The binder covers a patch of an N-acetyltransferase domain-containing protein from Bacillota, where a loop carrying proline and tryptophan, a second loop with histidine, and several aromatic side chains make up much of the surface. The binder is a 126-residue nanobody (VHH), and numbering runs sequentially along each chain, not by an antibody scheme. All structures and effects on binding here are computed, not measured, and reflect how a model judges the interface.

Target sequence: MITLHAIDKDNWEDCIRLKPTPEQEKWIAPNLYSIAEAQFMEGFETRAIYHDEEMIGFVMYGLHPHDDNYWIYRFMIDGKFQGLHYAKPAIRLVLEEIRSSPDTTDDVMLCYKPENERAERLYSQIGFKEAGIAPWGDVMAKYSFIE

Starting design: EVQLVESGGGLVQPGGSLRLSCAASGRTFNIGVMAWYRQAPGKGRELVAGISRDGDTRYADSVKGRFTISRDNAKNTLYLQMNSLRPEDTAVYYCVAVEPLGGGKYSNPPYFTMYWGQGTLVTVSS

The two are predicted to dock like this:
């Protein structure tokens, strides 16, 4: 069973030891960086991702103050747990947390590098649609809660 | 706060050229990526070209080889040289500036503010 837990004094050290695959390390911020960064980003939440009692990943998401959309900002599954079908249910839990929030938005945004075919396939299968190219060159994608 | 003002749009025949300018004013020292977007009638906005503070450029496939983006960091001015214009290039062109609000080595997506200009109309018609 996939669950989300707040980052806290009891789990943060385990979270920063999670590593993506070596190829992904050049695209994905280390969790230590993201956890420290989140302290300066009002409205952003950090979560550890568990399968049963085992920590498998990390996600950071929040309401962006200047475009009025929720964003999934950082998402990773440890390399040991990739290919086991954990990413989709984890992202769906994040979308549910956002939808249930009193400040929810019609859309949830994310972006990924154009060359990252794995991310493209994952988010498309969840229901994200491409929403253009960001000024920095990433593909932007959008999940809409409105039919 | 950053304000962006575009200029240089107008009516041009197919095959012609235009040069767009975008002057940034206000608190501009933190501006990172700048870009041109365009919106044709009845369509969404699309990225035309982007340029980092260090001069790295990106272009939409539809404009590669015809358009050149450049910036003058000392003057806080963004440019788009548009050559070999086609009717499908007809659109309102918007200047965009990205101010990162944090992030460093791993600023993707950056925590950011985006500033948009009011747009300048380019019409390519015979």
């Amino acid at each position: 069973m996939i669950t989300l837990h707040a980052i806290d004094k009891d789990n943060w050290e385990d979270c920063i030891r999670l590593k993506p695959t070596p190829e992904q390390e050049k695209w994905i911020a280390p969790n230590l960086y993201s956890i420290a960064e989140a302290q300066f980003m009002e409205g952003f939440e950090t979560r550890a991702i568990y399968h049963d009692e085992e920590m498998i990943g990390f996600v950071m998401y929040g309401l962006h103050p200047h475009d009025d959309n929720y964003w999934i900002y950082r998402f990773m599954i440890d390399g040991k747990f990739q290919g086991l079908h954990y990413a989709k249910p984890a992202i769906r839990l994040v979308l549910e947390e956002i939808r249930s929030s009193p400040d929810t938005t019609d859309d949830v945004m994310l972006c990924y590098k154009p060359e990252n075919e794995r991310a493209e396939r994952l988010y498309s299968q969840i229901g994200f649609k491409e929403a253009g190219i960001a000024p920095w060159g990433d593909v932007m994608a959008k999940y809409s809660f409105i039919e | 706060e950053v304000q962006l003002v575009e200029s240089g749009g107008g009516l041009v025949q197919p095959g012609g050229s235009l040069r767009l300018s975008c002057a940034a004013s206000g608190r501009t020292f933190n501006i990172g990526v700048m870009a041109w977007y365009r919106q044709a009638p009845g369509k969404g906005r699309e990225l035309v070209a982007g340029i980092s503070r260090d001069g790295d450029t990106r272009y939409a496939d539809s404009v590669k080889g015809r358009f050149t983006i450049s910036r003058d960091n000392a003057k806080n001015t963004l440019y788009l040289q548009m050559n070999s214009l086609r009717p499908e290039d007809t659109a309102v062109y918007y200047c965009v500036a990205v101010e990162p609000l944090g992030g460093g080595k791993y600023s993707n997506p950056p925590y950011f503010t985006m500033y948009w200009g009011q747009g300048t109309l380019v019409t390519v018609s015979s």

At the start, binder residues V33, A35, Y37, V98 and M114 gather around target P135, while CDR3, the third antigen-binding loop, reaches across to target Y33, H64, H66 and Y73. Each round makes one or more substitutions in the working design, meaning the best binder so far.

## Round 1: position 103

Q: What is the binding outcome of G to T at position 103?

A: No meaningful shift is predicted. This CDR3 glycine only grazes target Y33, and threonine adds an equally faint touch on target E37, apparently too little to matter. The working design keeps glycine.

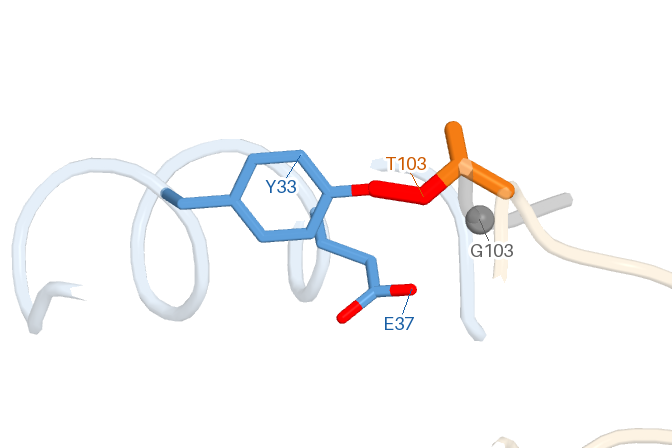
G to T at position 103 beside target Y33 and E37, with the old side chain gray, the new one orange and target residues blue. Throughout, dashed lines are the polar contacts of just the one model drawn; the text goes by what most predictions agree on, which may be fewer bonds.

## Round 2: position 50

Q: Does G to I at position 50 loosen the binder's hold on the target?

A: Yes, the predicted hold is far weaker, so glycine stays. This CDR2 glycine lies just within reach of target P135, and with isoleucine the binder cannot be placed reliably. A branched side chain may leave the target loop too little room, though no dependable contacts confirm this.

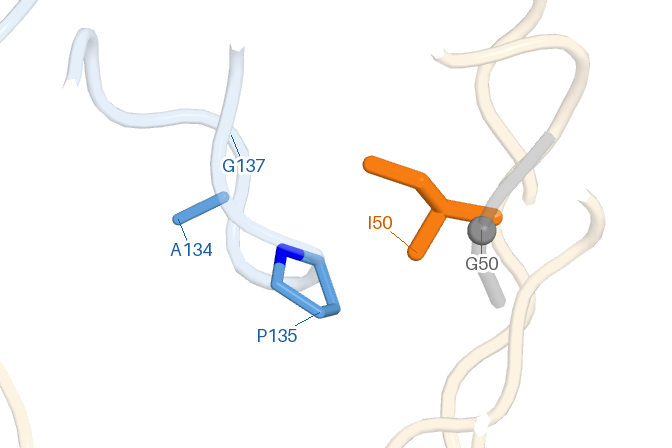
G to I at position 50, with target A134, P135 and G137.

## Round 3: position 113

Q: Would swapping the working design for the variant with T to I at position 113 improve it?

A: Yes, an improvement is predicted, and the substitution is carried forward. In CDR3, threonine both hydrogen-bonds to target H66 and rests against it. Isoleucine gives up the bond but keeps the packing, which suggests that nonpolar surface against the histidine ring is worth more here.

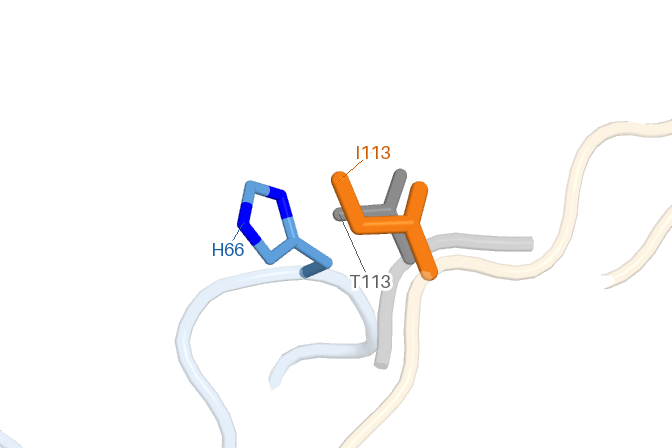
T to I at position 113, with target H66.

## Round 4: positions 108, 110, 111 and 112

Q: Should N to S at position 108, P to L at 110, Y to T at 111 and F to Y at 112 go forward together?

A: No; they are predicted to undermine binding badly. Within CDR3, S108 and L110 settle against target Y73, and L110 also reaches target F44 and H64. However, T111 retains only a faint touch on target Y73, where tyrosine covers M41, F44, P65 and Y73. Position 112 loses its backbone hydrogen bond to target H64 and its contact with W71, and binder V33 leaves target W136. These losses probably outweigh the gains, but no single substitution can be blamed.

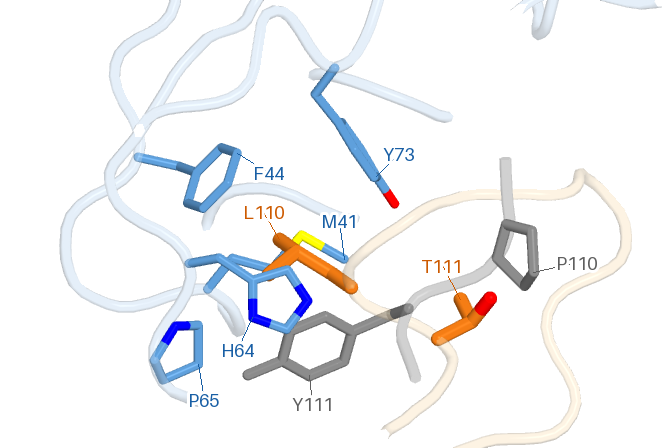
P to L at position 110 and Y to T at 111, with target M41, F44, H64, P65 and Y73 and the old binder laid onto the new pose.

## Round 5: position 33

Q: How does V to T at position 33 alter the interaction?

A: It leaves the modelled interaction about the same, and valine stays. This CDR1 valine lies against target P135 and W136. Threonine, similar in shape but polar, keeps only the proline contact, which seems to suffice.

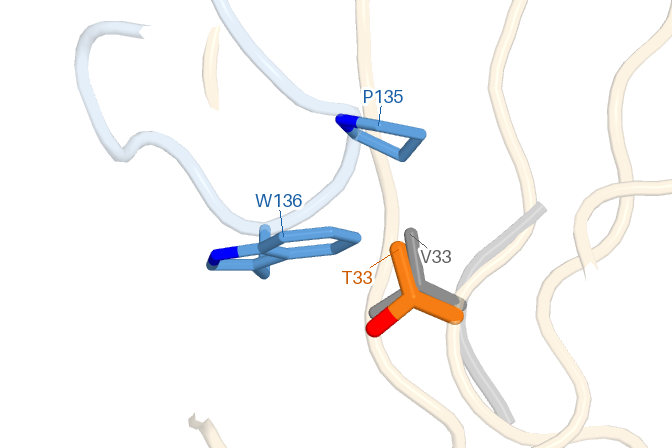
V to T at position 33, with target P135 and W136.

## Round 6: position 108

Q: What is the binding outcome of N to I at position 108?

A: The prediction shows no real shift. Asparagine only brushes target W27, I28 and Y73, and isoleucine finds no lasting contact, so this design seems to have little to lose here. Asparagine is retained.

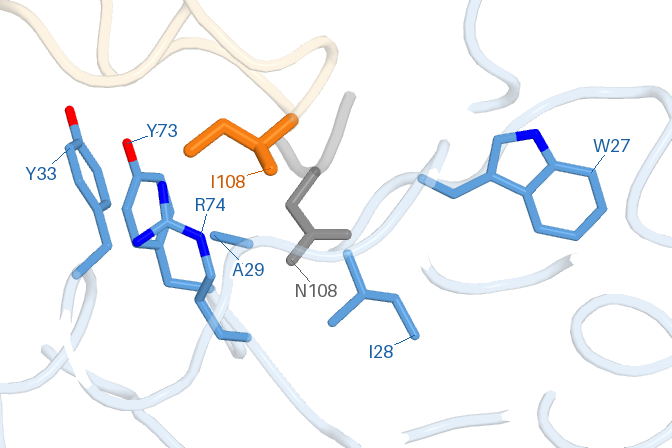
N to I at position 108, with target W27, I28, Y73 and R74.

## Round 7: positions 33, 106, 108 and 110

Q: Do V to L at position 33, Y to W at 106, N to F at 108 and P to L at 110 loosen the hold?

A: Yes, the predicted hold is reduced, and none is kept. W106 preserves the tyrosine's contacts while adding target I28 and a backbone hydrogen bond to target R74. F108 now meets target W136, and L110 meets target M60 and Y73. Meanwhile, binder positions 33 and 35 lose target P135, and binder V98 loses target W136. The added bulk may unseat the binder from that loop, though the individual effects cannot be separated.

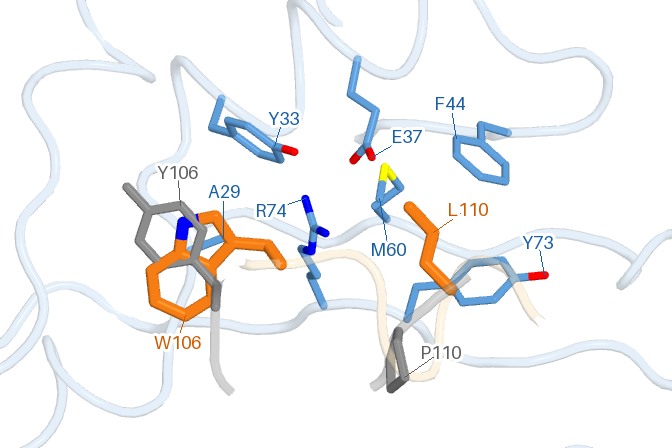
Y to W at position 106 and P to L at 110, with target A29, Y33, M60, Y73 and R74.

## Round 8: position 108

Q: Would switching to the variant with N to Y at position 108 improve the working design?

A: No, it is predicted to be a lateral change, so asparagine stays. Its glancing contacts with target W27, I28 and Y73 disappear, and the large tyrosine ring finds no stable partner in their place.

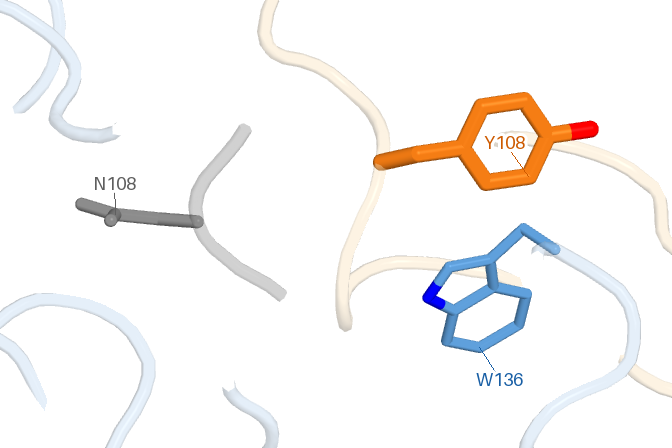
N to Y at position 108, with target W136 and the old binder laid onto the new pose.

## Round 9: position 107

Q: Should S to N at position 107 go forward?

A: It is optional; predicted binding seems unaffected. This CDR3 position trades slight contact with target K26 and K113 for slight contact with R74. Binder P109 gains packing against target W71 without evident benefit, and the working design keeps serine.

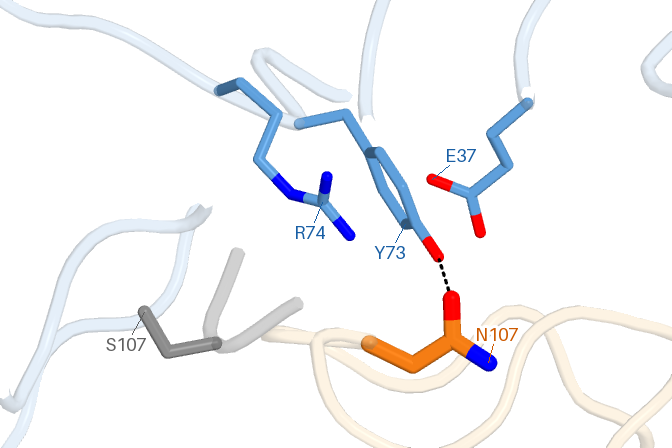
S to N at position 107, with target E37, Y73 and R74 and the old binder laid onto the new pose.

## Round 10: positions 35, 58, 106 and 112

Q: How do A to Y at position 35, R to L at 58, Y to K at 106 and F to W at 112 alter the interaction?

A: The modelled interaction is greatly diminished, and the set is dropped. In the working design, A35 in CDR1 sits against target P135, R58 in CDR2 hydrogen-bonds to the backbone of target W136, Y106 covers target A29, P30 and Y33, and F112 meets target H64, W71 and W136. The variant has no trustworthy bound structure, so contacts cannot explain the result. Crowding by the larger rings is one possibility.

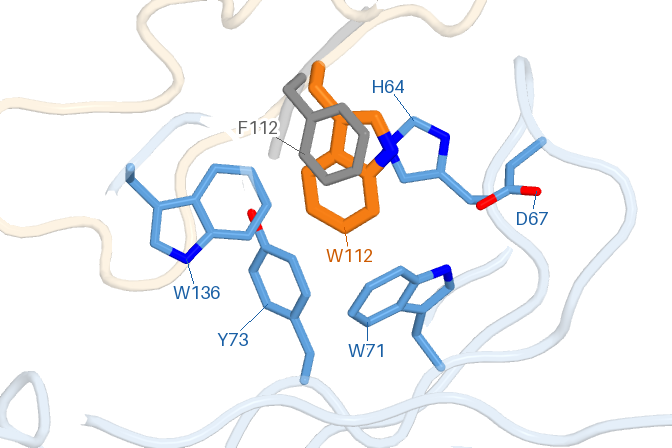
F to W at position 112, with target H64, D67, W71, Y73 and W136.

## Round 11: position 111

Q: What is the binding outcome of Y to L at position 111?

A: No meaningful shift is expected, and tyrosine stays. Leucine keeps target M41, F44 and Y73 but loses P65, while binder P109 picks up target Y73. This largely nonpolar patch appears to accept a sizeable hydrophobic side chain, with or without a ring.

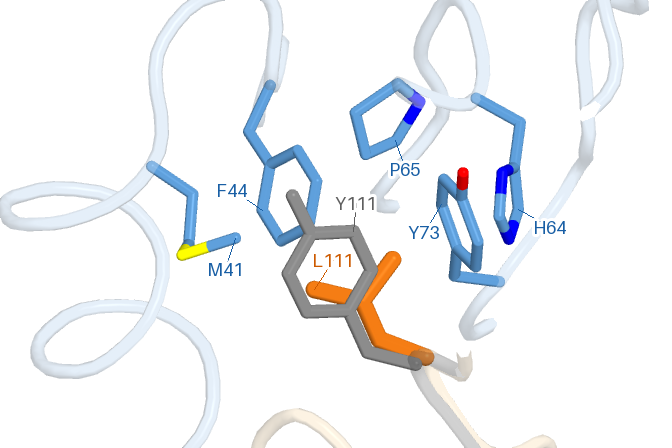
Y to L at position 111, with target M41, F44, H64, P65 and Y73.

## Round 12: positions 58, 104, 107 and 112

Q: Do R to H at position 58, G to V at 104, S to Q at 107 and F to Y at 112 loosen the hold?

A: No, the predicted hold becomes firmer, and all four enter the working design. Where arginine hydrogen-bonds to the target backbone at W136, histidine does so at P135 and G137, and lies against both W136 and G137. In CDR3, V104 still only skims target Y33, and Q107 has no persistent partner. Y112 keeps the backbone bond to target H64 and the contact with W136, but loses W71. The histidine's fit to the loop is a plausible cause, although it is not tested alone.

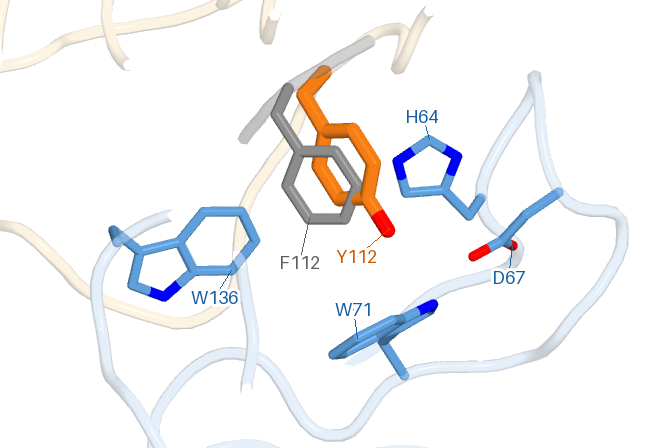
F to Y at position 112, with target H64, D67, W71 and W136.

## Round 13: position 111

Q: Would Y to L at position 111 improve this updated working design?

A: No, the computed change is lateral, and tyrosine remains. Leucine matches its contacts with target M41, F44 and P65 and adds H64 and Y73. Binder P110, however, loses a backbone hydrogen bond to target H64 and contact with W71, so gains and losses may cancel.

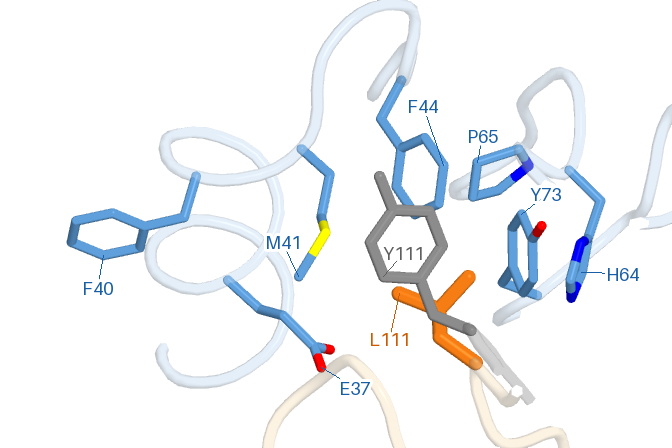
Y to L at position 111, with target M41, F44, H64, P65 and Y73.

## Round 14: position 106

Q: Should Y to N at position 106 go forward?

A: It is optional; modelled binding hardly moves, and tyrosine is kept. Its ring rests on target A29, P30 and Y33, whereas asparagine makes no consistent contact. That packing apparently contributes less than its extent suggests.

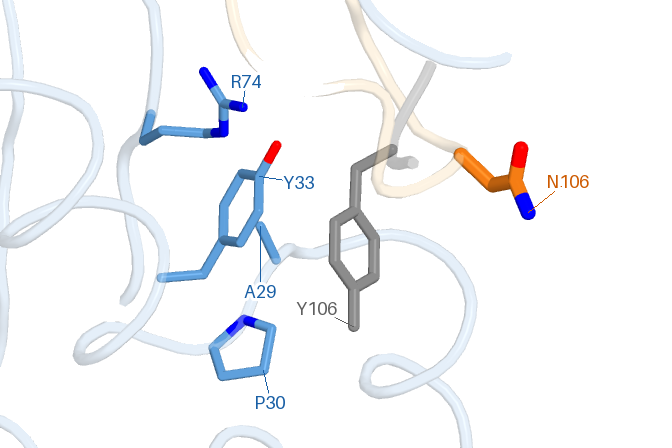
Y to N at position 106, with target A29, P30, Y33 and R74.

## Round 15: position 96

Q: How does V to L at position 96 alter the interaction?

A: The predicted interaction is diminished, so valine stays. At the base of CDR3, valine just reaches target P135, while the longer leucine presses against it. The added contact does not explain the decline, though the space around the proline may be too tight for more bulk.

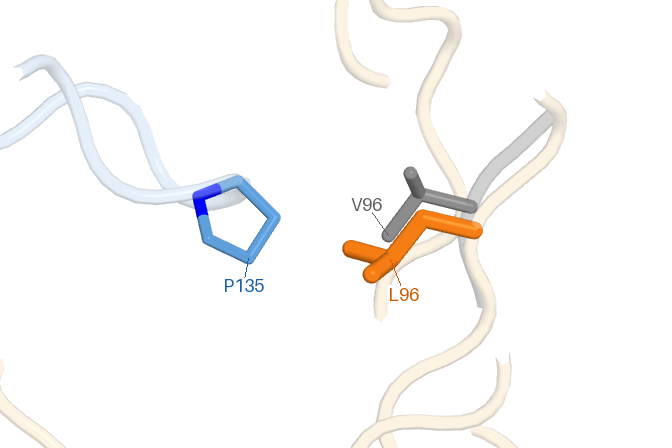
V to L at position 96, with target P135.

## Round 16: position 112

Q: What is the binding outcome of Y to S at position 112?

A: A large improvement is predicted, and serine joins the working design. It gives up the ring's contact with target W136 but preserves the backbone hydrogen bond to target H64. Nearby, binder N108 gains packing against target Y73, binder P110 against target C111, and binder M114 against target W136. Removing the ring probably lets the rest of CDR3 settle closer.

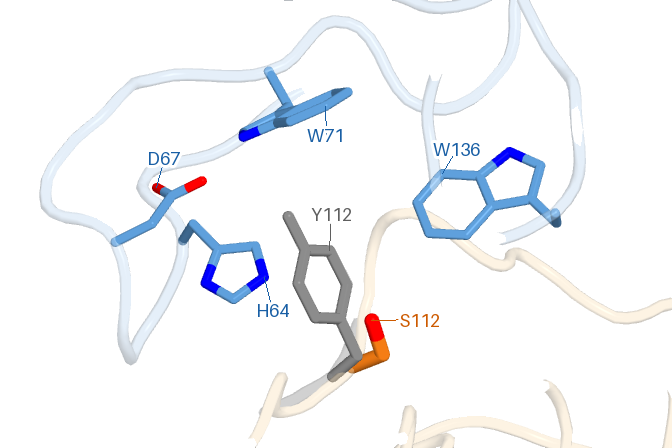
Y to S at position 112, with target H64, D67, W71 and W136.

## Round 17: position 108

Q: Does N to I at position 108 loosen the hold of this working design?

A: Yes, the predicted hold is much reduced, and asparagine stays. It now nestles against target Y73 and R74, while isoleucine loses both and only grazes target W136. The same substitution is neutral in round 6, so its cost seems to depend on how closely this stretch of CDR3 engages the target.

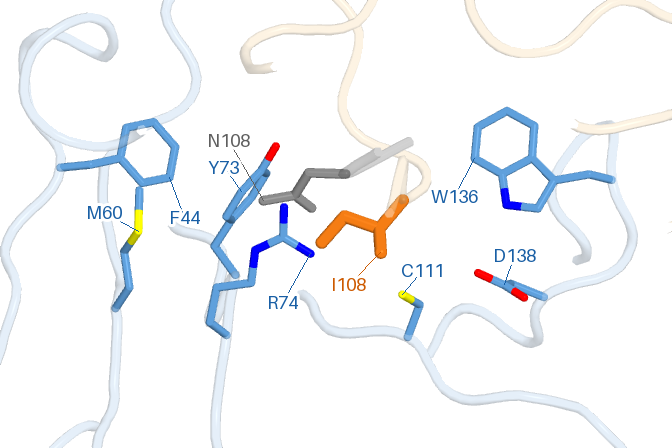
N to I at position 108, with target Y73, R74 and W136.

## The best design

The design from round 16 ranks best overall, with predicted binding far better than that of the start and a confidently modelled interface. It carries R to H at position 58, G to V at 104, S to Q at 107, F to S at 112 and T to I at 113.

Final sequence: EVQLVESGGGLVQPGGSLRLSCAASGRTFNIGVMAWYRQAPGKGRELVAGISRDGDTHYADSVKGRFTISRDNAKNTLYLQMNSLRPEDTAVYYCVAVEPLGGVKYQNPPYSIMYWGQGTLVTVSS

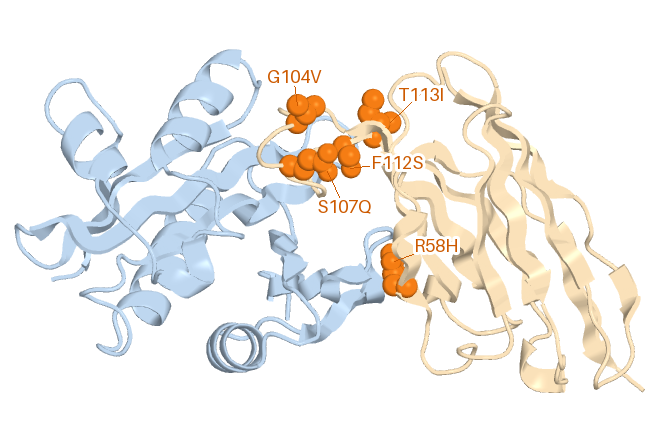
The whole final complex, with the target pale blue, the binder pale orange and the side chains that differ from the start as orange spheres.

## What this target wants

The predictions favor a close fit around the target loop from I133 to G137. Compact binder residues V33, A35, V96 and V98 surround target P135 together with M114, while framework Y37 hydrogen-bonds to the backbone of target I133 and binder L47 rests against that residue. Histidine at binder position 58 adds bonds to the loop's backbone, though its support comes only from a combined substitution. Extra bulk is disfavored here, particularly isoleucine at binder position 50 and also leucine at 96.

Along CDR3, the predictions favor a small serine at 112, whose backbone bonds to target H64, and nonpolar isoleucine at 113 against target H66. Position 111 suits tyrosine or leucine against target M41 and F44. Proline at 110 contacts target W71, Y73 and W136, and both combinations that replace it fare worse. Once asparagine at 108 is seated against target Y73 and R74, it is best kept, and isoleucine there is to be avoided. Binder positions 103, 106 and 107 tolerate the single substitutions tried, although position 108 shows that such tolerance can vanish when neighboring residues change.